A leucine near the end of a target helix anchors this site, with other hydrophobic residues beside it and charged ones around the edges. The target is a PTS sugar transporter subunit IIB from an Elusimicrobiota bacterium, and the binder is a 94-residue helical minibinder.

Target sequence: MPVVLVRIDDRLVHGQVVESWIPFVEAEWVLVVSDAVASDPTQRILMRLALPENVGLEVLSVEQAGPRVTELDRAPERVLILAPSPREVLALLRAGAGFQAVNVGGVYYSVGQVHLGKLVYLAAEDQAALQGIADLGITIEGQRVPSEKKINLAEFVVQLQG

Starting binder: SLRELGRRLRDDPRLRRRLRRLFRRILGEFLDDVDEAFEDFVAILRIIDERREDRIPDDERFARLAREIDPRHLRDFVRRLRREQEEEREEAAR

Predicted structure:
Amino acid sequence: MPVVLVRIDDRLVHGQVVESWIPFVEAEWVLVVSDAVASDPTQRILMRLALPENVGLEVLSVEQAGPRVTELDRAPERVLILAPSPREVLALLRAGAGFQAVNVGGVYYSVGQVHLGKLVYLAAEDQAALQGIADLGITIEGQRVPSEKKINLAEFVVQLQG
Amino acid sequence: SLRELGRRLRDDPRLRRRLRRLFRRILGEFLDDVDEAFEDFVAILRIIDERREDRIPDDERFARLAREIDPRHLRDFVRRLRREQEEEREEAAR
């Protein structure tokens, strides 16, 4: 049972996720992968309050999330994974996660949309992570909300190589 | 822990300001009156701090109750927690 969406969004749980993405993909479970949030009970509580009652929330460090994603792939619940940057997503892929596409929102979408060849303005670690994701053959799509056309960001990552 | 957070809020105005910013950032767009909701959230944390530690583990108890909270109606959750607290006091007095 699937991970139905993997989304990079520096704001994590916010209006676009709660009101658009969760109902669109019919997510039953949200997994937030972030060392910072996993170690902060206050953020976890506030995110719980922001999510619909019928949607589960789990917050894990990057290290804990790898094995957990494998378990969730076999579970019946539809899972939305949220990560604050591409680095967490690359770590999940390296740990064996089976998803084939990454949806990009937040600041990573804004930078990509305004300056379609300017991913170079991201921190070096984020650029390297996006390159690593693309090198694994994973689709990288920018999209603010589900009704919006997808922007293929993988082409810009390939251009950085060249 | 949530109990420690509730305790610290009494004595640390910097913590209160930081908590308000975080609350507004995560929940503000969903609420009509963010300041009123924040005060109710602080009340919840204080009630958690007042309860006996040996009754329910802080994180497990909050996780159960938080799934039932509508952030637009935190006042009702405050009332529920106060009712539970009173029942606990009555049980202990027997």
């Amino acid at each position: 049972m699937p991970v139905v969406l993997v989304r990079i969004d520096d704001r994590l749980v916010h209006g676009q996720v709660v009101e658009s993405w969760i109902p669109f993909v019919e997510a039953e479970w949200v997994l937030v992968v972030s060392d910072a949030v996993a170690s902060d009970p206050t953020q976890r509580i506030l995110m719980r309050l922001a999510l619909p009652e019928n949607v589960g929330l789990e917050v894990l460090s990057v290290e804990q999330a790898g094995p957990r994603v494998t378990e969730l792939d076999r579970a019946p619940e539809r899972v939305l994974i949220l990560a604050p940057s591409p680095r967490e997503v690359l770590a999940l892929l390296r740990a064996g996660a089976g998803f084939q596409a990454v949806n990009v929102g937040g600041v990573y979408y804004s930078v990509g949309q305004v300056h379609l060849g300017k991913l170079v303005y991201l921190a070096a670690e984020d650029q390297a992570a996006l390159q690593g994701i693309a090198d694994l053959g994973i689709t990288i799509e920018g999209q603010r909300v589900p009704s919006e056309k997808k922007i293929n960001l993988a082409e810009f990552v390939v251009q950085l190589q060249g | 822990s949530l109990r420690e957070l509730g305790r610290r809020l009494r004595d640390d105005p910097r913590l209160r300001r930081r908590l308000r910013r975080l609350f507004r950032r995560i929940l503000g767009e969903f609420l009509d009156d963010v300041d009123e909701a924040f005060e109710d959230f602080v009340a919840i944390l204080r009630i958690i701090d007042e309860r006996r530690e040996d009754r329910i583990p802080d994180d497990e108890r909050f996780a159960r109750l938080a799934r039932e909270i509508d952030p637009r109606h935190l006042r009702d959750f405050v009332r529920r927690l106060r009712r539970e607290q009173e029942e606990e006091r009555e049980e202990a007095a027997r």

That leucine is Leu49. At the start, the binder's second helix lies across the target's Leu46, Leu49 and Ala50 and reaches its Arg11–Val18 region. All structures and binding outcomes here are computed, and none has been measured.

The F30K, I69A variant is predicted to bind far worse than the starting design. Binder Phe30 rests against the target's His14, Gly15, Val18 and Ala50, and binder Ile69 covers Leu49. The variant has no reliable pose, so its contacts cannot be read. Losing hydrophobic cover at both spots is a likely cause.

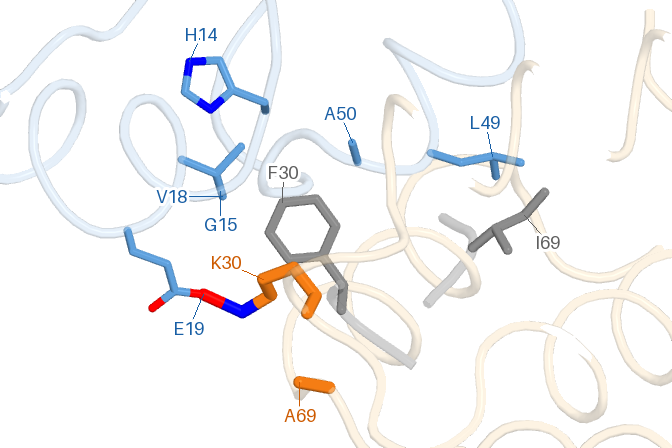
F30K and I69A near target His14, Val18, Leu49 and Ala50, with old side chains gray, new ones orange and target residues blue. Each close-up shows one of several predicted models, with close polar atoms joined by dashes; the text follows the consensus of the predictions, so the two can differ.

For R61E with D76Y, the modelled effect is strongly favorable, and this becomes the current lead. Position 61, in the fourth helix, makes no lasting target contact with either side chain. In the fifth helix, Asp76 makes none either, but Tyr76 reaches the target's Leu49 backbone with a hydrogen bond. The pose shifts, bringing binder Phe77 onto Leu49, Leu19 onto Leu46 and Arg18 to Asp40. The tyrosine is the likelier contributor, though the pair is not separated.

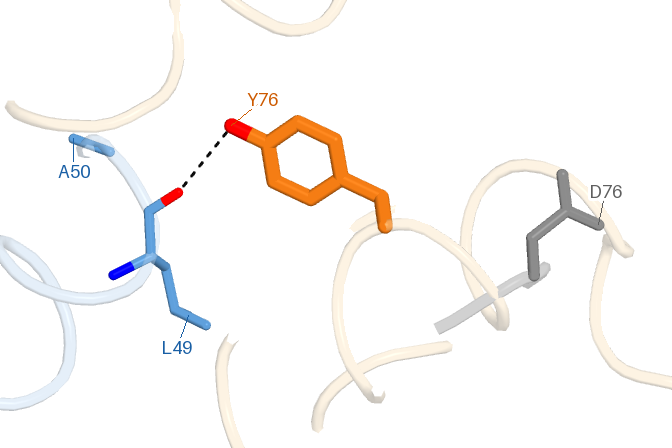
D76Y beside target Leu49 and Ala50, with the old binder laid onto the new pose.

With L22I and L27F, the predicted interaction loses much of its strength. Both second-helix positions keep their target partners, Leu46 for residue 22 and Leu49 and Ala50 for residue 27. However, binder Phe30 loses His14 and Val18, and binder Arg83 loses its bond to the Glu53 backbone. The bulkier ring or the branched isoleucine may disturb how the helix sits.

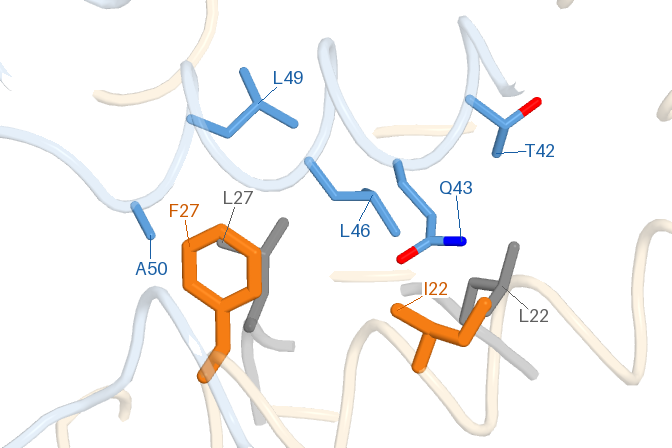
L27F and L22I with target Leu46, Leu49 and Ala50.

After E29D and E84Y, computed affinity stays about the same, and neither is kept. The binder's shorter Asp29 preserves the salt bridge to target Arg11 and the hydrogen bond to the Gly15 backbone, while leaving His14. Tyr84, in the fifth helix, gives up a salt bridge to target Arg44, stays on Arg48 and adds Ile45, perhaps an even trade.

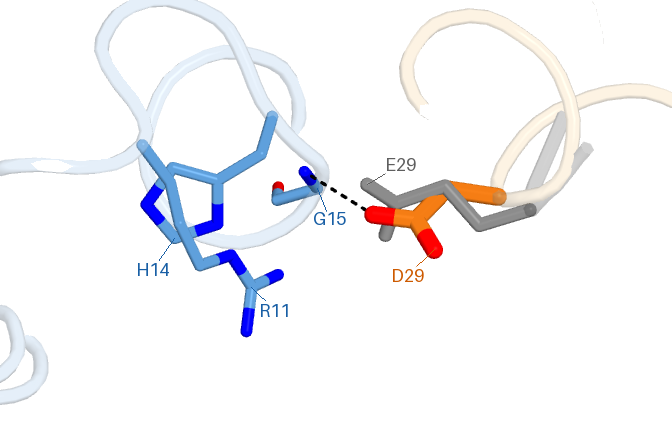
E29D with target Arg11, His14 and Gly15.

Applied to the current lead, R18A and L19F are roughly neutral in the prediction and are not carried forward. Ala18 drops the salt bridge to target Asp40, while Phe19 adds Ile45 to the leucine's contacts with Thr42 and Leu46. Either the bridge is worth little or the extra packing offsets it.

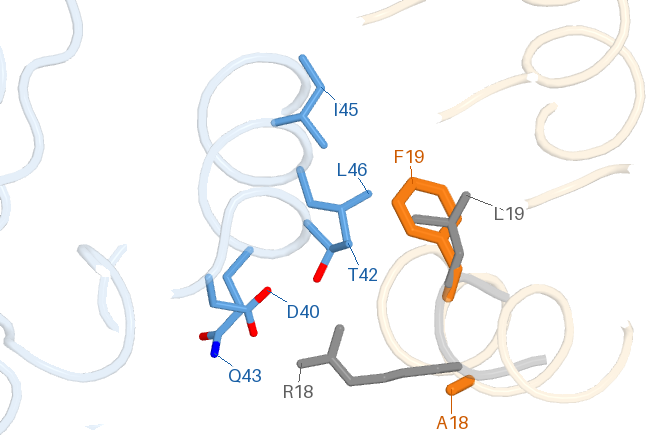
L19F and R18A with target Asp40, Thr42, Ile45 and Leu46.

With L27A and E29R in place, the binder is expected to bind far worse. Ala27 only grazes the target's Leu49 and Ala50, which the leucine covered. Arg29 finds target Glu19 but abandons Arg11, His14 and Gly15. A new salt bridge apparently cannot make up for thinner packing and the loss of the acid's contacts.

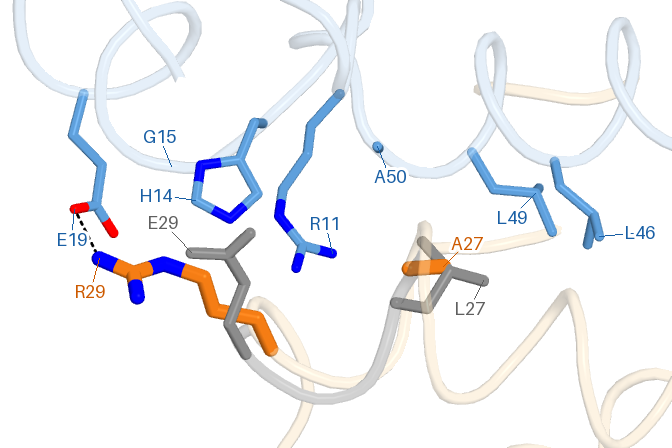
E29R and L27A with target Arg11, Gly15, Glu19, Leu49 and Ala50.

The R83H, E84A variant is predicted to bind worse. Binder His83 replaces a like-charge approach to target Arg48 with a hydrogen bond and keeps the bond to the Glu53 backbone, which looks helpful. But Ala84 loses the Arg44 salt bridge, and binder Glu87 leaves target Trp29. Those losses may outweigh the gain.

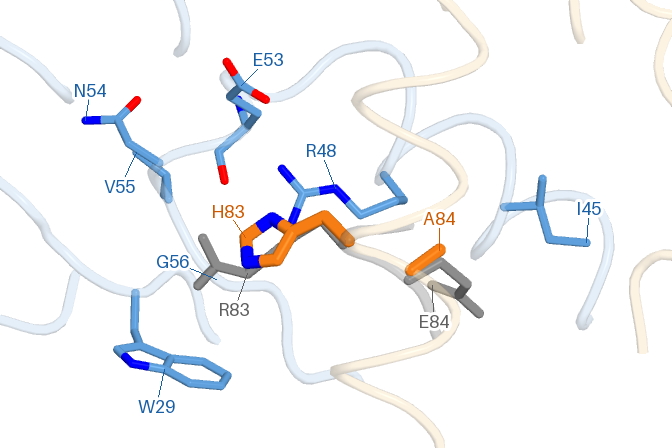
R83H and E84A with target Trp29, Arg48 and Glu53.

The computed effect of R79N with R80F is strongly unfavorable. Binder Arg79 forms a salt bridge with target Glu53, which Asn79 hardly reaches. Binder Arg80 donates hydrogen bonds to the backbone of Leu49 and Leu51, where the target helix ends and carbonyls typically lack partners. Phe80 lies against Ile45, Arg48 and Leu49 but has no donor to offer.

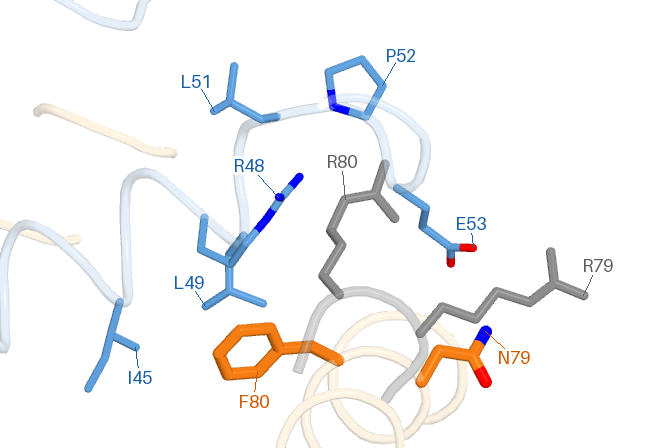
R80F and R79N with target Arg48, Leu49, Leu51 and Glu53.

With L2A and E84Q, the modelled interaction gains strength, and both join the current lead. Ala2, in the first helix, largely withdraws from target Ile45, and binder Leu5 takes over. Gln84 stays against Arg48 without the Arg44 salt bridge, and binder Glu91 no longer crowds target Glu58. Other variants lose that repulsion without improving, so the contacts do not fully explain the gain.

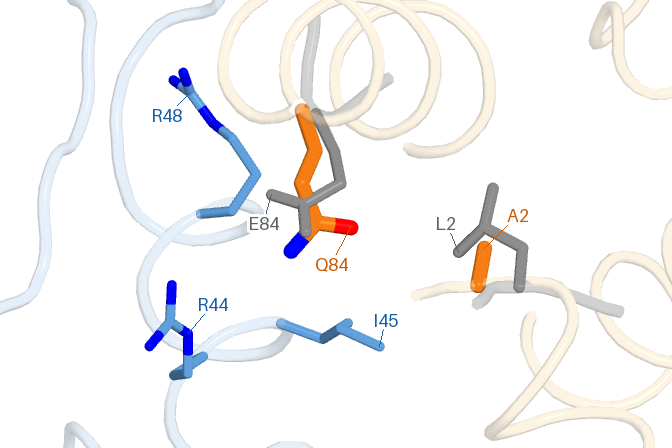
E84Q and L2A with target Arg44, Ile45 and Arg48.

Under R80D and E87L, predicted affinity falls sharply. Binder Asp80 loses both backbone hydrogen bonds and puts negative charge near target Glu53. Binder Glu87 pairs with Arg48, bonds to the Leu57 backbone and lies against Trp29 and Gly56, whereas Leu87 holds no steady contact. Both of the fifth helix's polar anchors thus go at once.

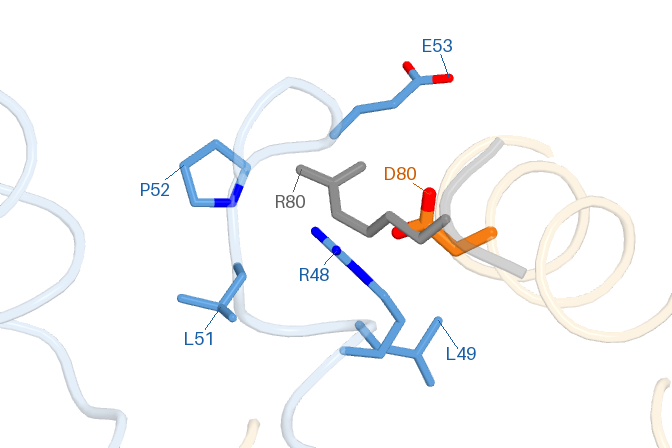
R80D with target Leu49, Leu51 and Glu53.

Together, R83E and Q84M disfavor binding in the model. Binder Glu83 turns the repulsion with target Arg48 into a salt bridge and moves its backbone bond from Glu53 to Asn54, while Met84 adds Ile45. Yet binder Glu87 slips from Trp29 and loses its packing against Leu57. The two glutamates may compete for Arg48.

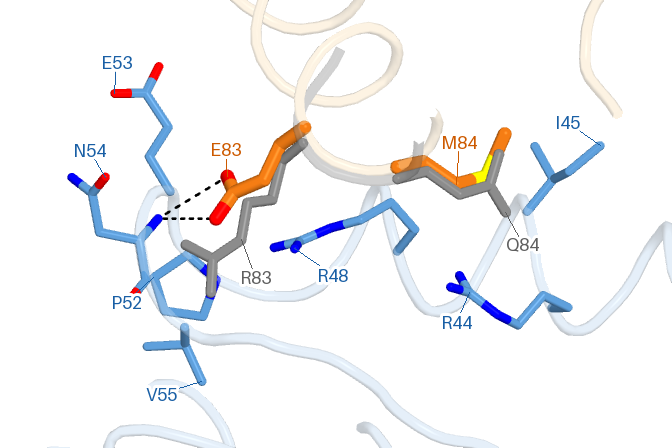
R83E and Q84M with target Ile45, Arg48, Glu53 and Asn54.

Carrying E29D and Y76R, the binder is expected to bind far worse. Asp29 again keeps target Arg11 and Gly15, but Arg76 loses the tyrosine's bond to the Leu49 backbone. The pose shifts, and binder Leu5, Leu19 and Phe77 come off Ile45, Leu46 and Leu49 respectively. Since E29D appeared earlier in a neutral variant, losing the tyrosine is the likelier cause.

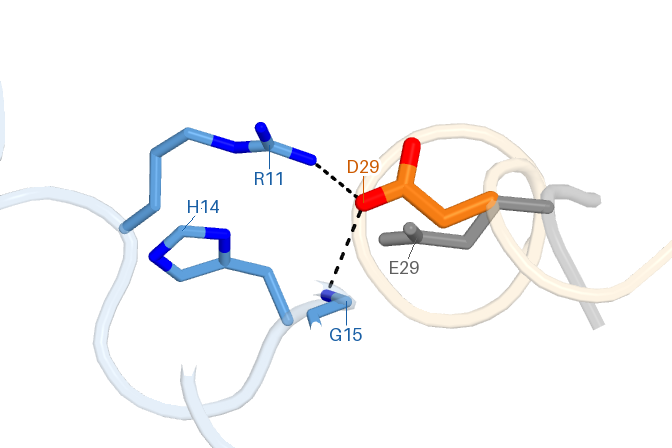
E29D with target Arg11, His14 and Gly15.

The R80Y, E87M variant is also predicted to bind far worse. Binder Tyr80 lies against target Arg48 and Leu49, but its hydroxyl does not recover the arginine's backbone bonds. Met87 keeps none of the glutamate's contacts, suggesting that a flexible chain of similar length is not enough without the carboxylate.

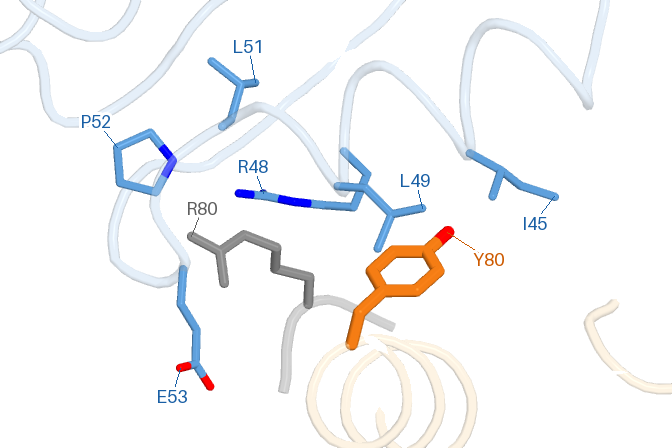
R80Y with target Arg48, Leu49 and Leu51.

For R80I with Q84L, the computed effect is strongly unfavorable. Binder Ile80 touches target Arg48, Leu49 and Glu53, and Leu84 adds Ile45, but the bonds to the Leu49 and Leu51 backbone vanish. Glu87 is not mutated here, though it leaves Trp29. Every variant lacking Arg80 fares much worse whatever the accompanying mutation, which points to those hydrogen bonds.

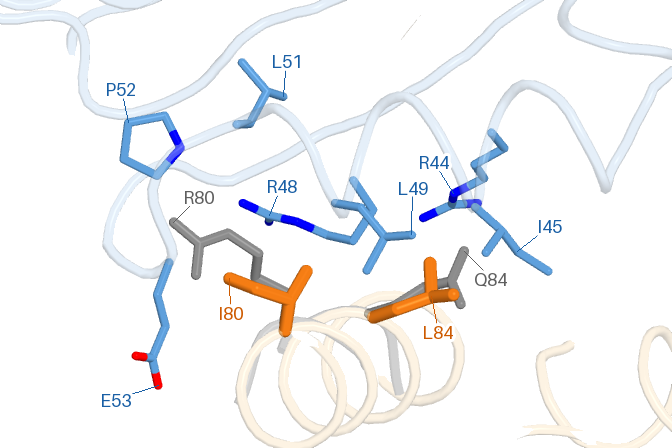
R80I and Q84L with target Ile45, Arg48, Leu49 and Leu51.

With L65R and E87A, the modelled interaction loses strength. Position 65, in the fourth helix, has no steady target contact before or after. Binder Ala87 still touches Trp29 but gives up the Arg48 salt bridge and the Leu57 backbone bond. That probably explains the drop, although Arg65 could affect the binder's own fold.

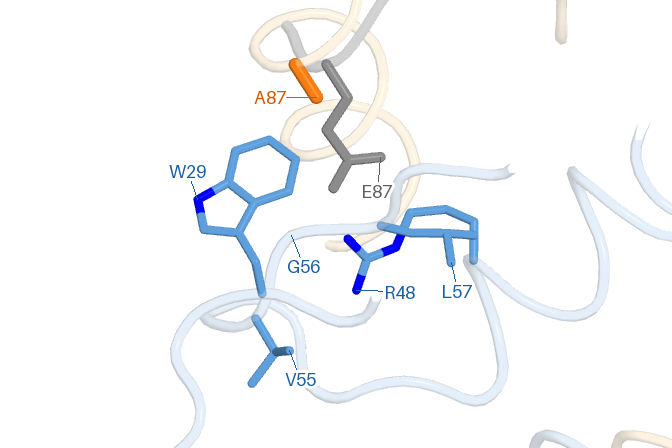
E87A with target Trp29, Arg48 and Leu57.

The best design carries L2A, R61E, D76Y and E84Q. It has a confidently modelled interface and is predicted to bind far better than the start.

Its sequence: SARELGRRLRDDPRLRRRLRRLFRRILGEFLDDVDEAFEDFVAILRIIDERREDRIPDDEEFARLAREIDPRHLRYFVRRLRRQQEEEREEAAR

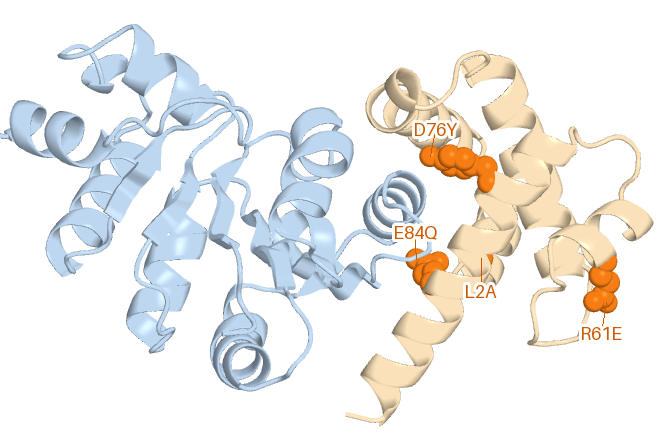
The final complex, with the target pale blue, the binder pale orange and side chains that differ from the start as orange spheres.

The predictions favor hydrophobic cover over the target's Ile45, Leu46, Leu49 and Ala50, supplied by binder Leu5, Leu19, Phe23, Ile26, Leu27, Phe41, Phe77 and Leu81, with Phe30 extending it to His14 and Val18. Around this patch they favor polar groups that reach the target backbone: tyrosine at binder position 76 for Leu49, arginine at 80 for Leu49 and Leu51, an acid at 29 for Gly15 and the Arg11 side chain, and glutamate at 87 for Leu57 and the Arg48 side chain. Position 84 appears more tolerant, with glutamine in the best design, and Arg83 is worth keeping despite its like-charged neighbor.

Because the mutations come in pairs, these assignments remain inferences. The predictions argue against shrinking or enlarging Leu27, putting a positive charge at 29, 30 or 76, and above all trading the hydrogen bonds of Arg80 or Glu87 for hydrophobic bulk.